# Shaping a minibinder against ribosomal protein uL6

The target is the bacterial large ribosomal subunit protein uL6: MSRIGKQPVSIPDKVKVSVKDGTVFVEGPKGRVQKTFAPAVKVTVADKQVTFAPTEESRFAKAMYGTARSIVAGMVKGVTEGYTKDLEIQGVGFKANLKGKQLDLALGYSHPILLDIPEGIKITVTDQTKVRVEGADKQLVGAVTAEIRGYYPPEPYKGKGVRIVGERVRRKEGKTVA

The starting binder has 65 residues: GPLTDAERIERLEQLVEEAIAAIEAGNSEKIRAIGNQVDQLDEDPDSPEDFQQLAELLREMLRQQ

Predicted complex (target, then binder):
């Protein structure tokens, strides 16, 4: 029913949600995310649920509140399931190590590359060459992944560099012959 | 002629409903198409504040996908 479109978002046991000054904070096993909503959207947390009360009875308010509900539901799901990107480092002497809250990249430069791992991101390193970036915020996971790759993007013929696993080379289709 | 501001807001409201349904269905192609339609609606720099607020939220919801 359209009235049931106001259903609350359930908060799983492993997830914490709080609201302050229009900002919703969501924390779970995969990380933390937050979103500040415009005053037209009122968000409350009670009884392991996030509820939304439109500030007025209009189609615009319903759309705003419905969108906010979907965003918060996605935030809860994101901190529970997470987003993952994998990178692979190739090159003689190229390696990655975790050092506390930093990713240490040896990529052949005259200085070490120390990436501060943002809140909401978990980085796992395997064999010093496989880097997994995960978190609850898809854009943040993508941004961190792109930053790591950007320190040394893959070279076309040598294979040296930092590659996103599953990254498809958009080859120029230079031949149209049968 | 061109859509009024009220008509543009009404279309944005309809796109919200379509987006929520597409997200629930896991329809990635529809989600992308809705994003393009939002961008086309939001090409007018004179958009009212209400339009801008809803468009930003809708884009945020789509970015979660």
């Amino acid at each position: 029913m359209s009235r049931i479109g106001k259903q609350p978002v359930s908060i799983p046991d492993k997830v914490k949600v709080s609201v302050k000054d229009g900002t919703v904070f969501v924390e779970g096993p995969k990380g933390r995310v937050q979103k500040t909503f415009a005053p037209a959207v009122k968000v409350t947390v009670a009884d392991k649920q996030v509820t939304f009360a439109p500030t007025e009875e209009s189609r615009f308010a319903k759309a705003m509140y419905g969108t906010a509900r979907s965003i918060v539901a996605g935030m809860v799901k994101g901190v529970t399931e997470g987003y993952t990107k994998d990178l692979e480092i190739q090159g003689v002497g190229f390696k990655a190590n975790l050092k506390g809250k930093q990713l240490d990249l040896a990529l052949g430069y005259s200085h070490p590359i120390l990436l501060d791992i943002p809140e909401g991101i978990k980085i796992t390193v395997t064999d010093q060459t496989k880097v997994r970036v995960e978190g609850a915020d898809k854009q943040l996971v993508g941004a961190v992944t792109a930053e790591i790759r950007g320190y040394y993007p893959p070279e076309p013929y040598k294979g040296k560099g930092v590659r996103i696993v599953g990254e498809r080379v958009r080859r120029k289709e230079g031949k149209t012959v049968a | 002629g061109p859509l009024t501001d009220a008509e543009r807001i009404e279309r944005l409201e309809q796109l919200v409903e379509e987006a929520i349904a597409a997200i629930e269905a896991g329809n990635s192609e529809k989600i992308r198409a809705i994003g393009n339609q939002v961008d086309q609606l939001d090409e007018d720099p004179d958009s009212p504040e209400d339009f801008q607020q809803l468009a930003e939220l809708l884009r945020e919801m789509l970015r979660q996908q």

Every structure and binding outcome here is a computational prediction, and none comes from an assay.

## The polar contacts

Do p.Glu60Asn and p.Gln64His, both in binder helix 3, compromise binding? Yes, predicted binding suffers severely. In the starting design, Glu60 lies against target Lys35 and Ile71, while Gln64 touches that isoleucine and hydrogen-bonds to its backbone. The candidate has no reliable placement, so neither substitution can be singled out. The start remains the working design.

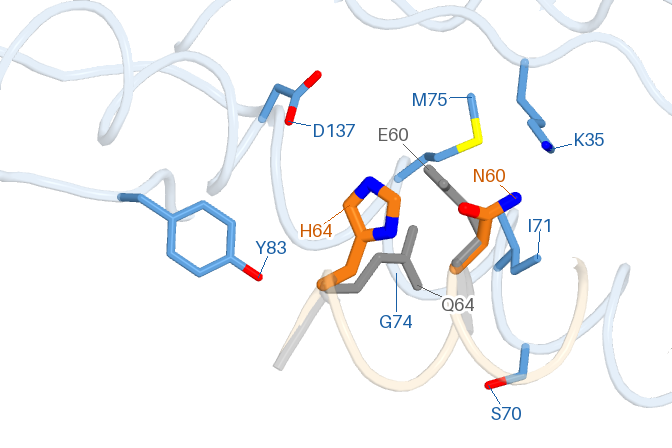
Substitutions p.Glu60Asn and p.Gln64His are overlaid on the earlier pose, with old side chains gray, new ones orange and target residues, including Lys35 and Ile71, blue. Each close-up shows one of several predicted models, with close polar atoms joined by dashes; the text follows the consensus of the predictions, so the two can differ.

If we introduce p.Glu10Asp and p.Arg63Thr, should the binder improve? No, expect a steep decline. Glu10 in binder helix 1 forms a salt bridge with target Arg59, and Arg63 in helix 3 hydrogen-bonds to target Gln139. Shorter side chains may fail to reach these partners, though the modelled complex is too uncertain to tell.

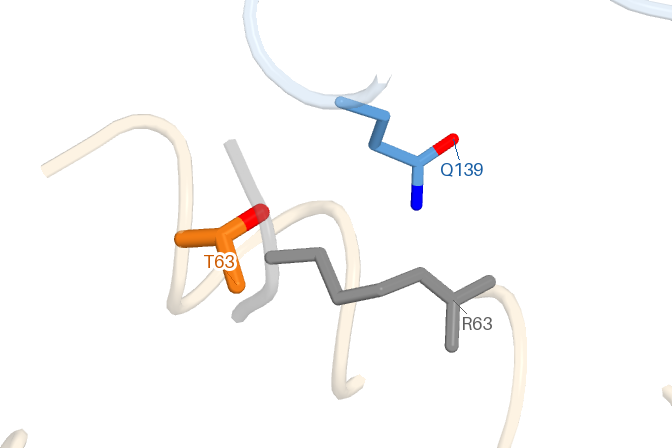
Substitution p.Arg63Thr appears with target Gln139.

Do p.Gln53Lys and p.Gln64Arg make the binder stickier? No, it is predicted to be far less sticky. Binder Gln53 only grazes target Ala38, Phe60 and Met64, whereas Gln64 supplies its backbone hydrogen bond. Long, positive side chains may suit these largely nonpolar surroundings poorly, but no dependable pose emerges to show it.

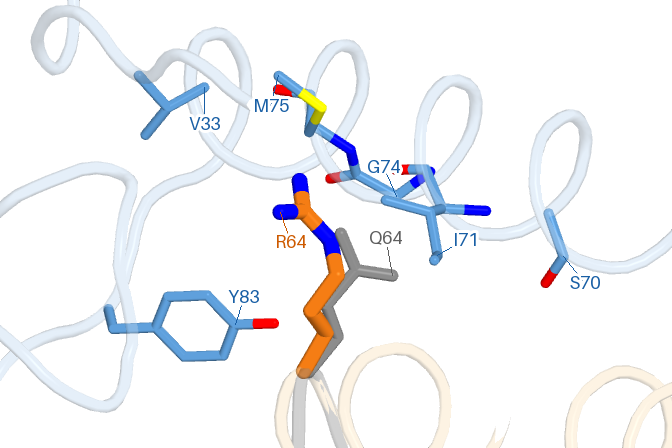
Substitution p.Gln64Arg is overlaid on the earlier pose near target Ile71 and Gly74.

## The hydrophobic center and its borders

Could you say whether p.Val16Ile and p.Glu60Trp are likely to hurt the interaction? Yes, they are predicted to hurt it badly. Binder Val16, in helix 1, rests on target Ala63, and Glu60 on target Lys35 and Ile71. Both replacements add bulk, so crowding is plausible, although their contacts cannot be established.

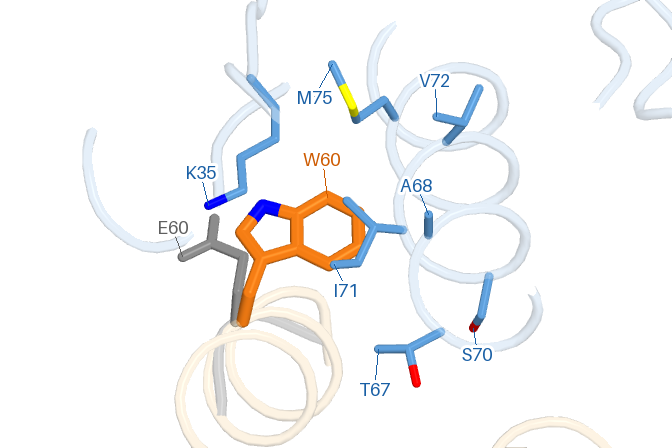
Substitution p.Glu60Trp is overlaid on the earlier pose near target Lys35 and Ile71.

Is binding compromised by p.Leu54Ser and p.Glu60Gln? Yes, the predicted loss is large. Binder Leu54 nestles among target Phe60, Ala63 and Met64, a greasy patch that small, polar serine would probably cover poorly. However, position 60 also loses its charge beside target Lys35, and the candidate finds no convincing position.

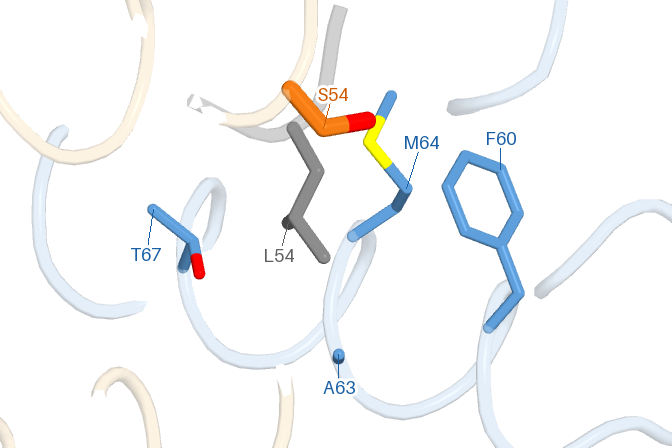
Substitution p.Leu54Ser is overlaid on the earlier pose near target Phe60, Ala63 and Met64.

Should we expect improvement from p.Glu60Trp with p.Met61His? No, expect a decline. Trp60 merely brushes target Lys35 and Gln139. Where Met61 covers target Thr67, Ser70 and Ile71, His61 keeps the last two and hydrogen-bonds to the serine. Binder Ile20 also reaches that serine, but Gln64 loses its hold on target Ile71, and the losses apparently outweigh the gains.

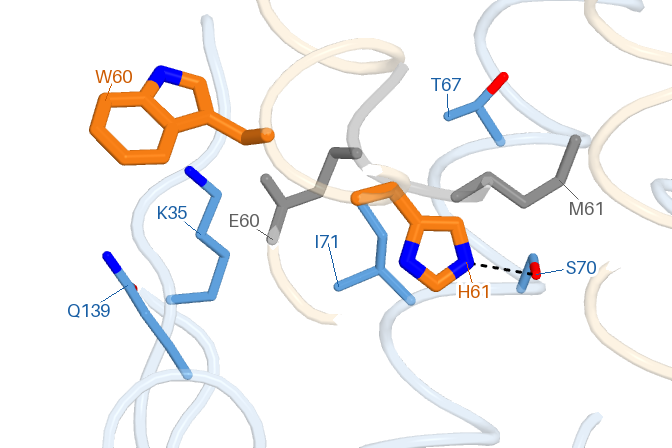
Substitutions p.Glu60Trp and p.Met61His appear with target Lys35, Ser70 and Ile71.

Is the binder stickier with p.Glu10Tyr and p.Arg63Met? No, it is predicted to be about equally sticky, and the pair is not kept. Tyr10 leans on target Arg59 in place of the salt bridge, while Met63 loses target Gln139 and finds no lasting partner. Neither original polar bond seems indispensable, so their loss alone hardly explains the earlier result at these positions.

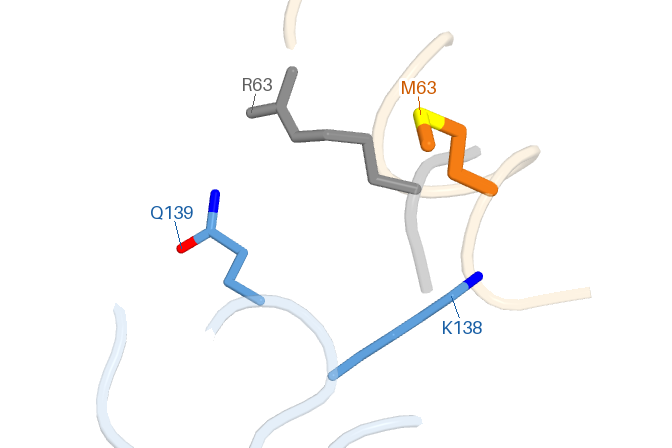
Substitution p.Arg63Met appears with target Lys138 and Gln139.

Are p.Leu57Glu and p.Met61Gln likely to hurt the interaction? Yes, the expected damage is heavy. Binder Leu57 sits against target Phe37, Met64 and Thr67, with Met61 a helical turn away. The new pose is unreliable, but burying a charge and an amide here would plausibly cost favorable interactions with water.

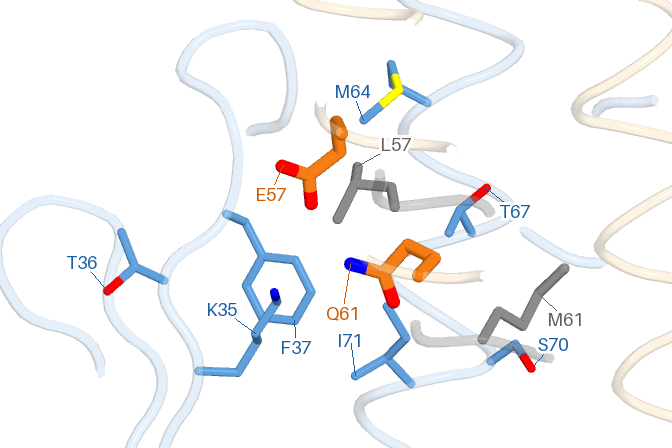
Substitutions p.Leu57Glu and p.Met61Gln appear with target Phe37, Met64, Thr67 and Ile71.

Do p.Ile20Leu and p.Leu57Asn compromise binding? They don't; they strengthen predicted binding, and both enter the working design. Asn57 gives up leucine's contacts with target Phe37 and Met64, but hydrogen-bonds to target Thr67 and lies against Ile71. Leu20 only skims target Gly66 and Ser70, where Ile20 rests on the glycine. Binder Val16 gains target Thr67, while Glu13 loses target Ala63. A neutral polar group with a partner seems to suit position 57, though its contribution is not isolated.

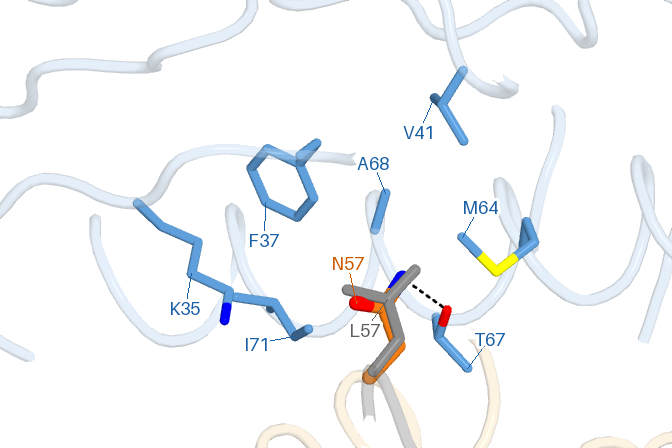
Substitution p.Leu57Asn appears with target Phe37, Thr67 and Ile71.

## Along helix 1 and across to helix 3

If we add p.Glu17Leu and p.Glu24Leu, should the new working design improve? No, expect a sharp decline. Neither helix 1 glutamate touches the target consistently, yet the candidate cannot be placed with confidence. The contacts do not explain this result.

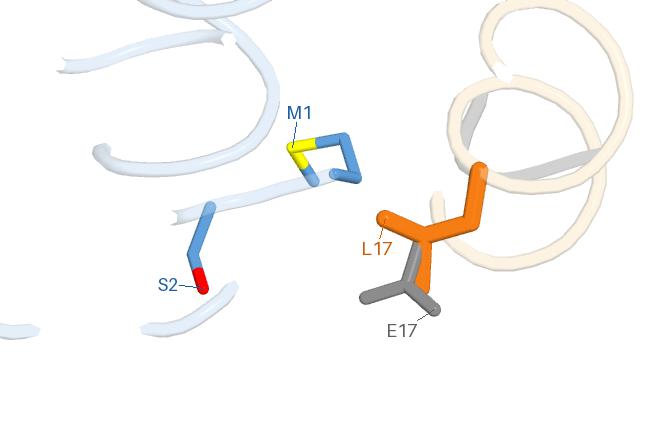
Substitution p.Glu17Leu is overlaid on the earlier pose near target Met1 and Ser2.

Do p.Val16Phe and p.Arg63Ser make it stickier? No, far less sticky, by prediction. Binder Val16 fits against target Ala63 and Thr67, and Arg63 against target Gln139. As before, a candidate with a larger residue at 16 lacks a trustworthy pose. Space may be tight there, but a second substitution clouds both cases.

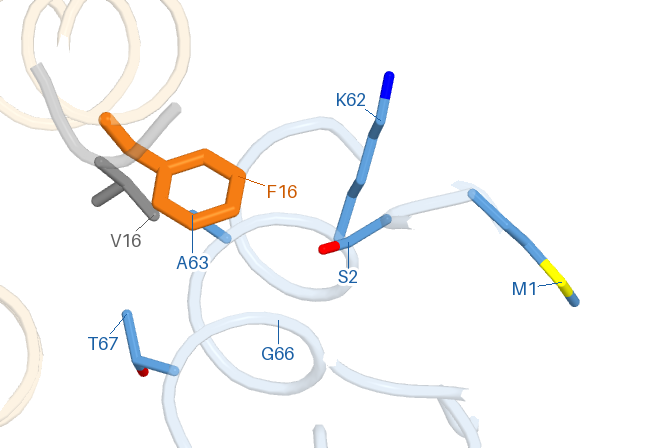
Substitution p.Val16Phe appears with target Ala63, Gly66 and Thr67.

Would you expect p.Glu56Met and p.Met61Ala to hurt the interaction? No, it is predicted to stay about the same, and neither is kept. Binder Glu56's salt bridge to target Lys35 fades to a glancing touch, as does Met61's packing against target Thr67 and Ser70. The contacts leave this tolerance unexplained, but neither side chain appears essential.

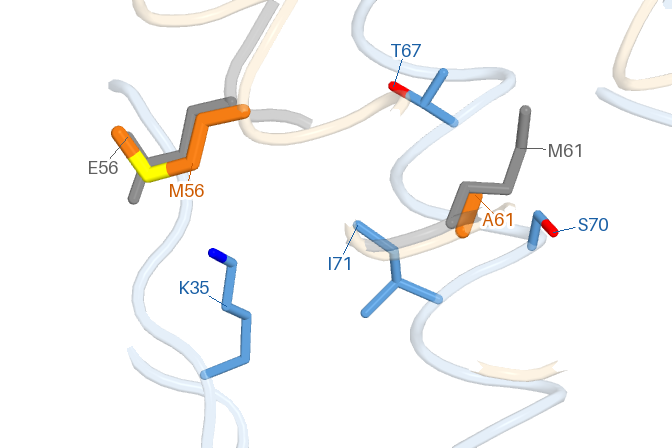
Substitutions p.Glu56Met and p.Met61Ala appear with target Lys35, Thr67 and Ser70.

## Around target Arg59 and Lys35

Can you tell whether p.Glu13Ile and p.Glu60Asp compromise binding? They don't; predicted binding strengthens, and both join the working design. Ile13 still lies against target Arg59 and Phe60, without glutamate's salt bridge and backbone hydrogen bond, and binder Glu17 now pairs with that arginine. Asp60 keeps contact with target Ile71 and adds a salt bridge to target Lys35. Either site, or both, may supply the gain.

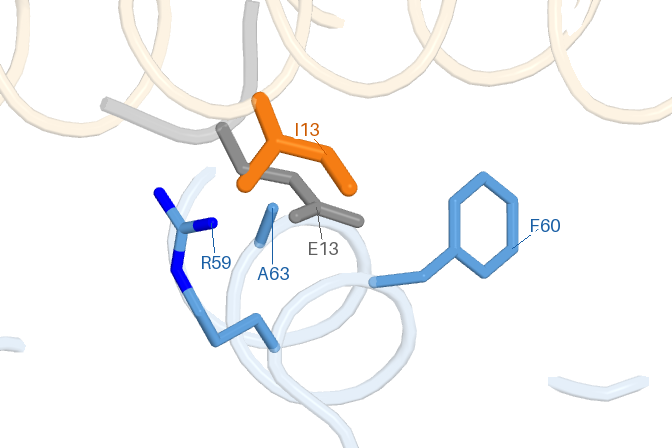
Substitution p.Glu13Ile appears with target Arg59, Phe60 and Ala63.

Should p.Glu56Ser and p.Gln64Asn improve the binder? No, expect a decline. Ser56 offers target Lys35 a hydrogen bond instead of a salt bridge. Asn64 retains the bond to target Ile71's backbone and the contact with Gly74, but no longer packs against the isoleucine. The shorter side chains seem to hold the same partners less fully.

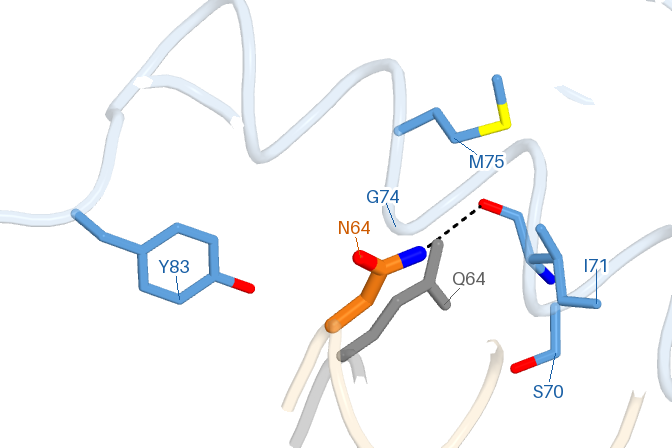
Substitution p.Gln64Asn appears with target Ile71 and Gly74.

Do p.Asn57Asp and p.Leu58His make the binder stickier? No, it is predicted to be much less sticky. Asp57 abandons target Thr67 and Ile71 for a salt bridge with target Lys35. Binder Glu56 loses that lysine, and Val16 loses target Thr67, which position 58 only grazes before and after. The new charge may be competing for an existing partner, though His58 could also contribute.

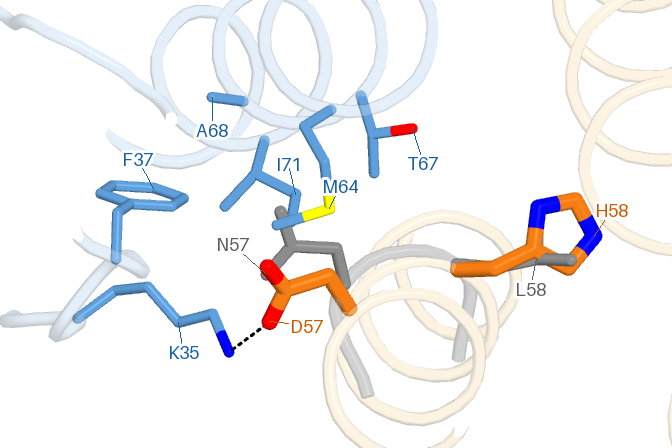
Substitutions p.Asn57Asp and p.Leu58His appear with target Lys35, Thr67 and Ile71.

## The whole interface

The best design, predicted to bind far better than the start, carries p.Glu13Ile, p.Ile20Leu, p.Leu57Asn and p.Glu60Asp: GPLTDAERIERLIQLVEEALAAIEAGNSEKIRAIGNQVDQLDEDPDSPEDFQQLAENLRDMLRQQ

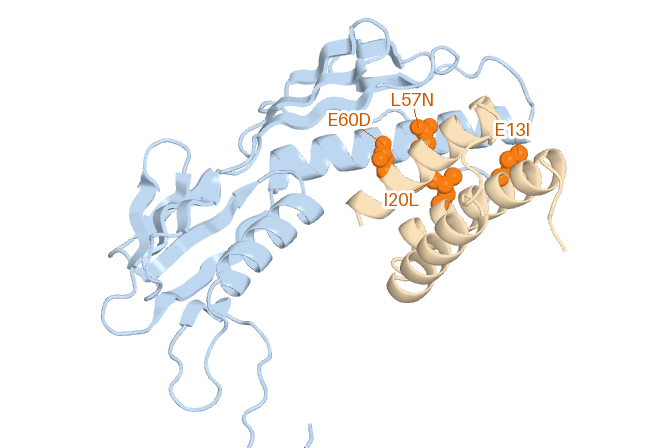
The final complex shows the target in pale blue and the binder in pale orange, with substituted side chains as orange spheres.

In this confidently modelled interface, the predictions favor a nonpolar center: binder Ile13, Val16 and Leu54 cover the patch around target Phe60, Ala63 and Met64, while Leu20 now meets target Ile4 and Gly66. They favor neutral amides alongside it, with Asn57 bonding to target Thr67 and Gln64 to the backbone of target Ile71. Acidic binder residues complete the border, Glu10 and Glu17 pairing with target Arg59, and Glu56 and Asp60 with target Lys35.

Binder positions 10, 61 and 63 tolerate some replacements. The predictions discourage extra bulk at 16, serine at 54, negative charge at 57, tryptophan at 60 and replacing Gln64, although each of these cautions is inferred from paired substitutions.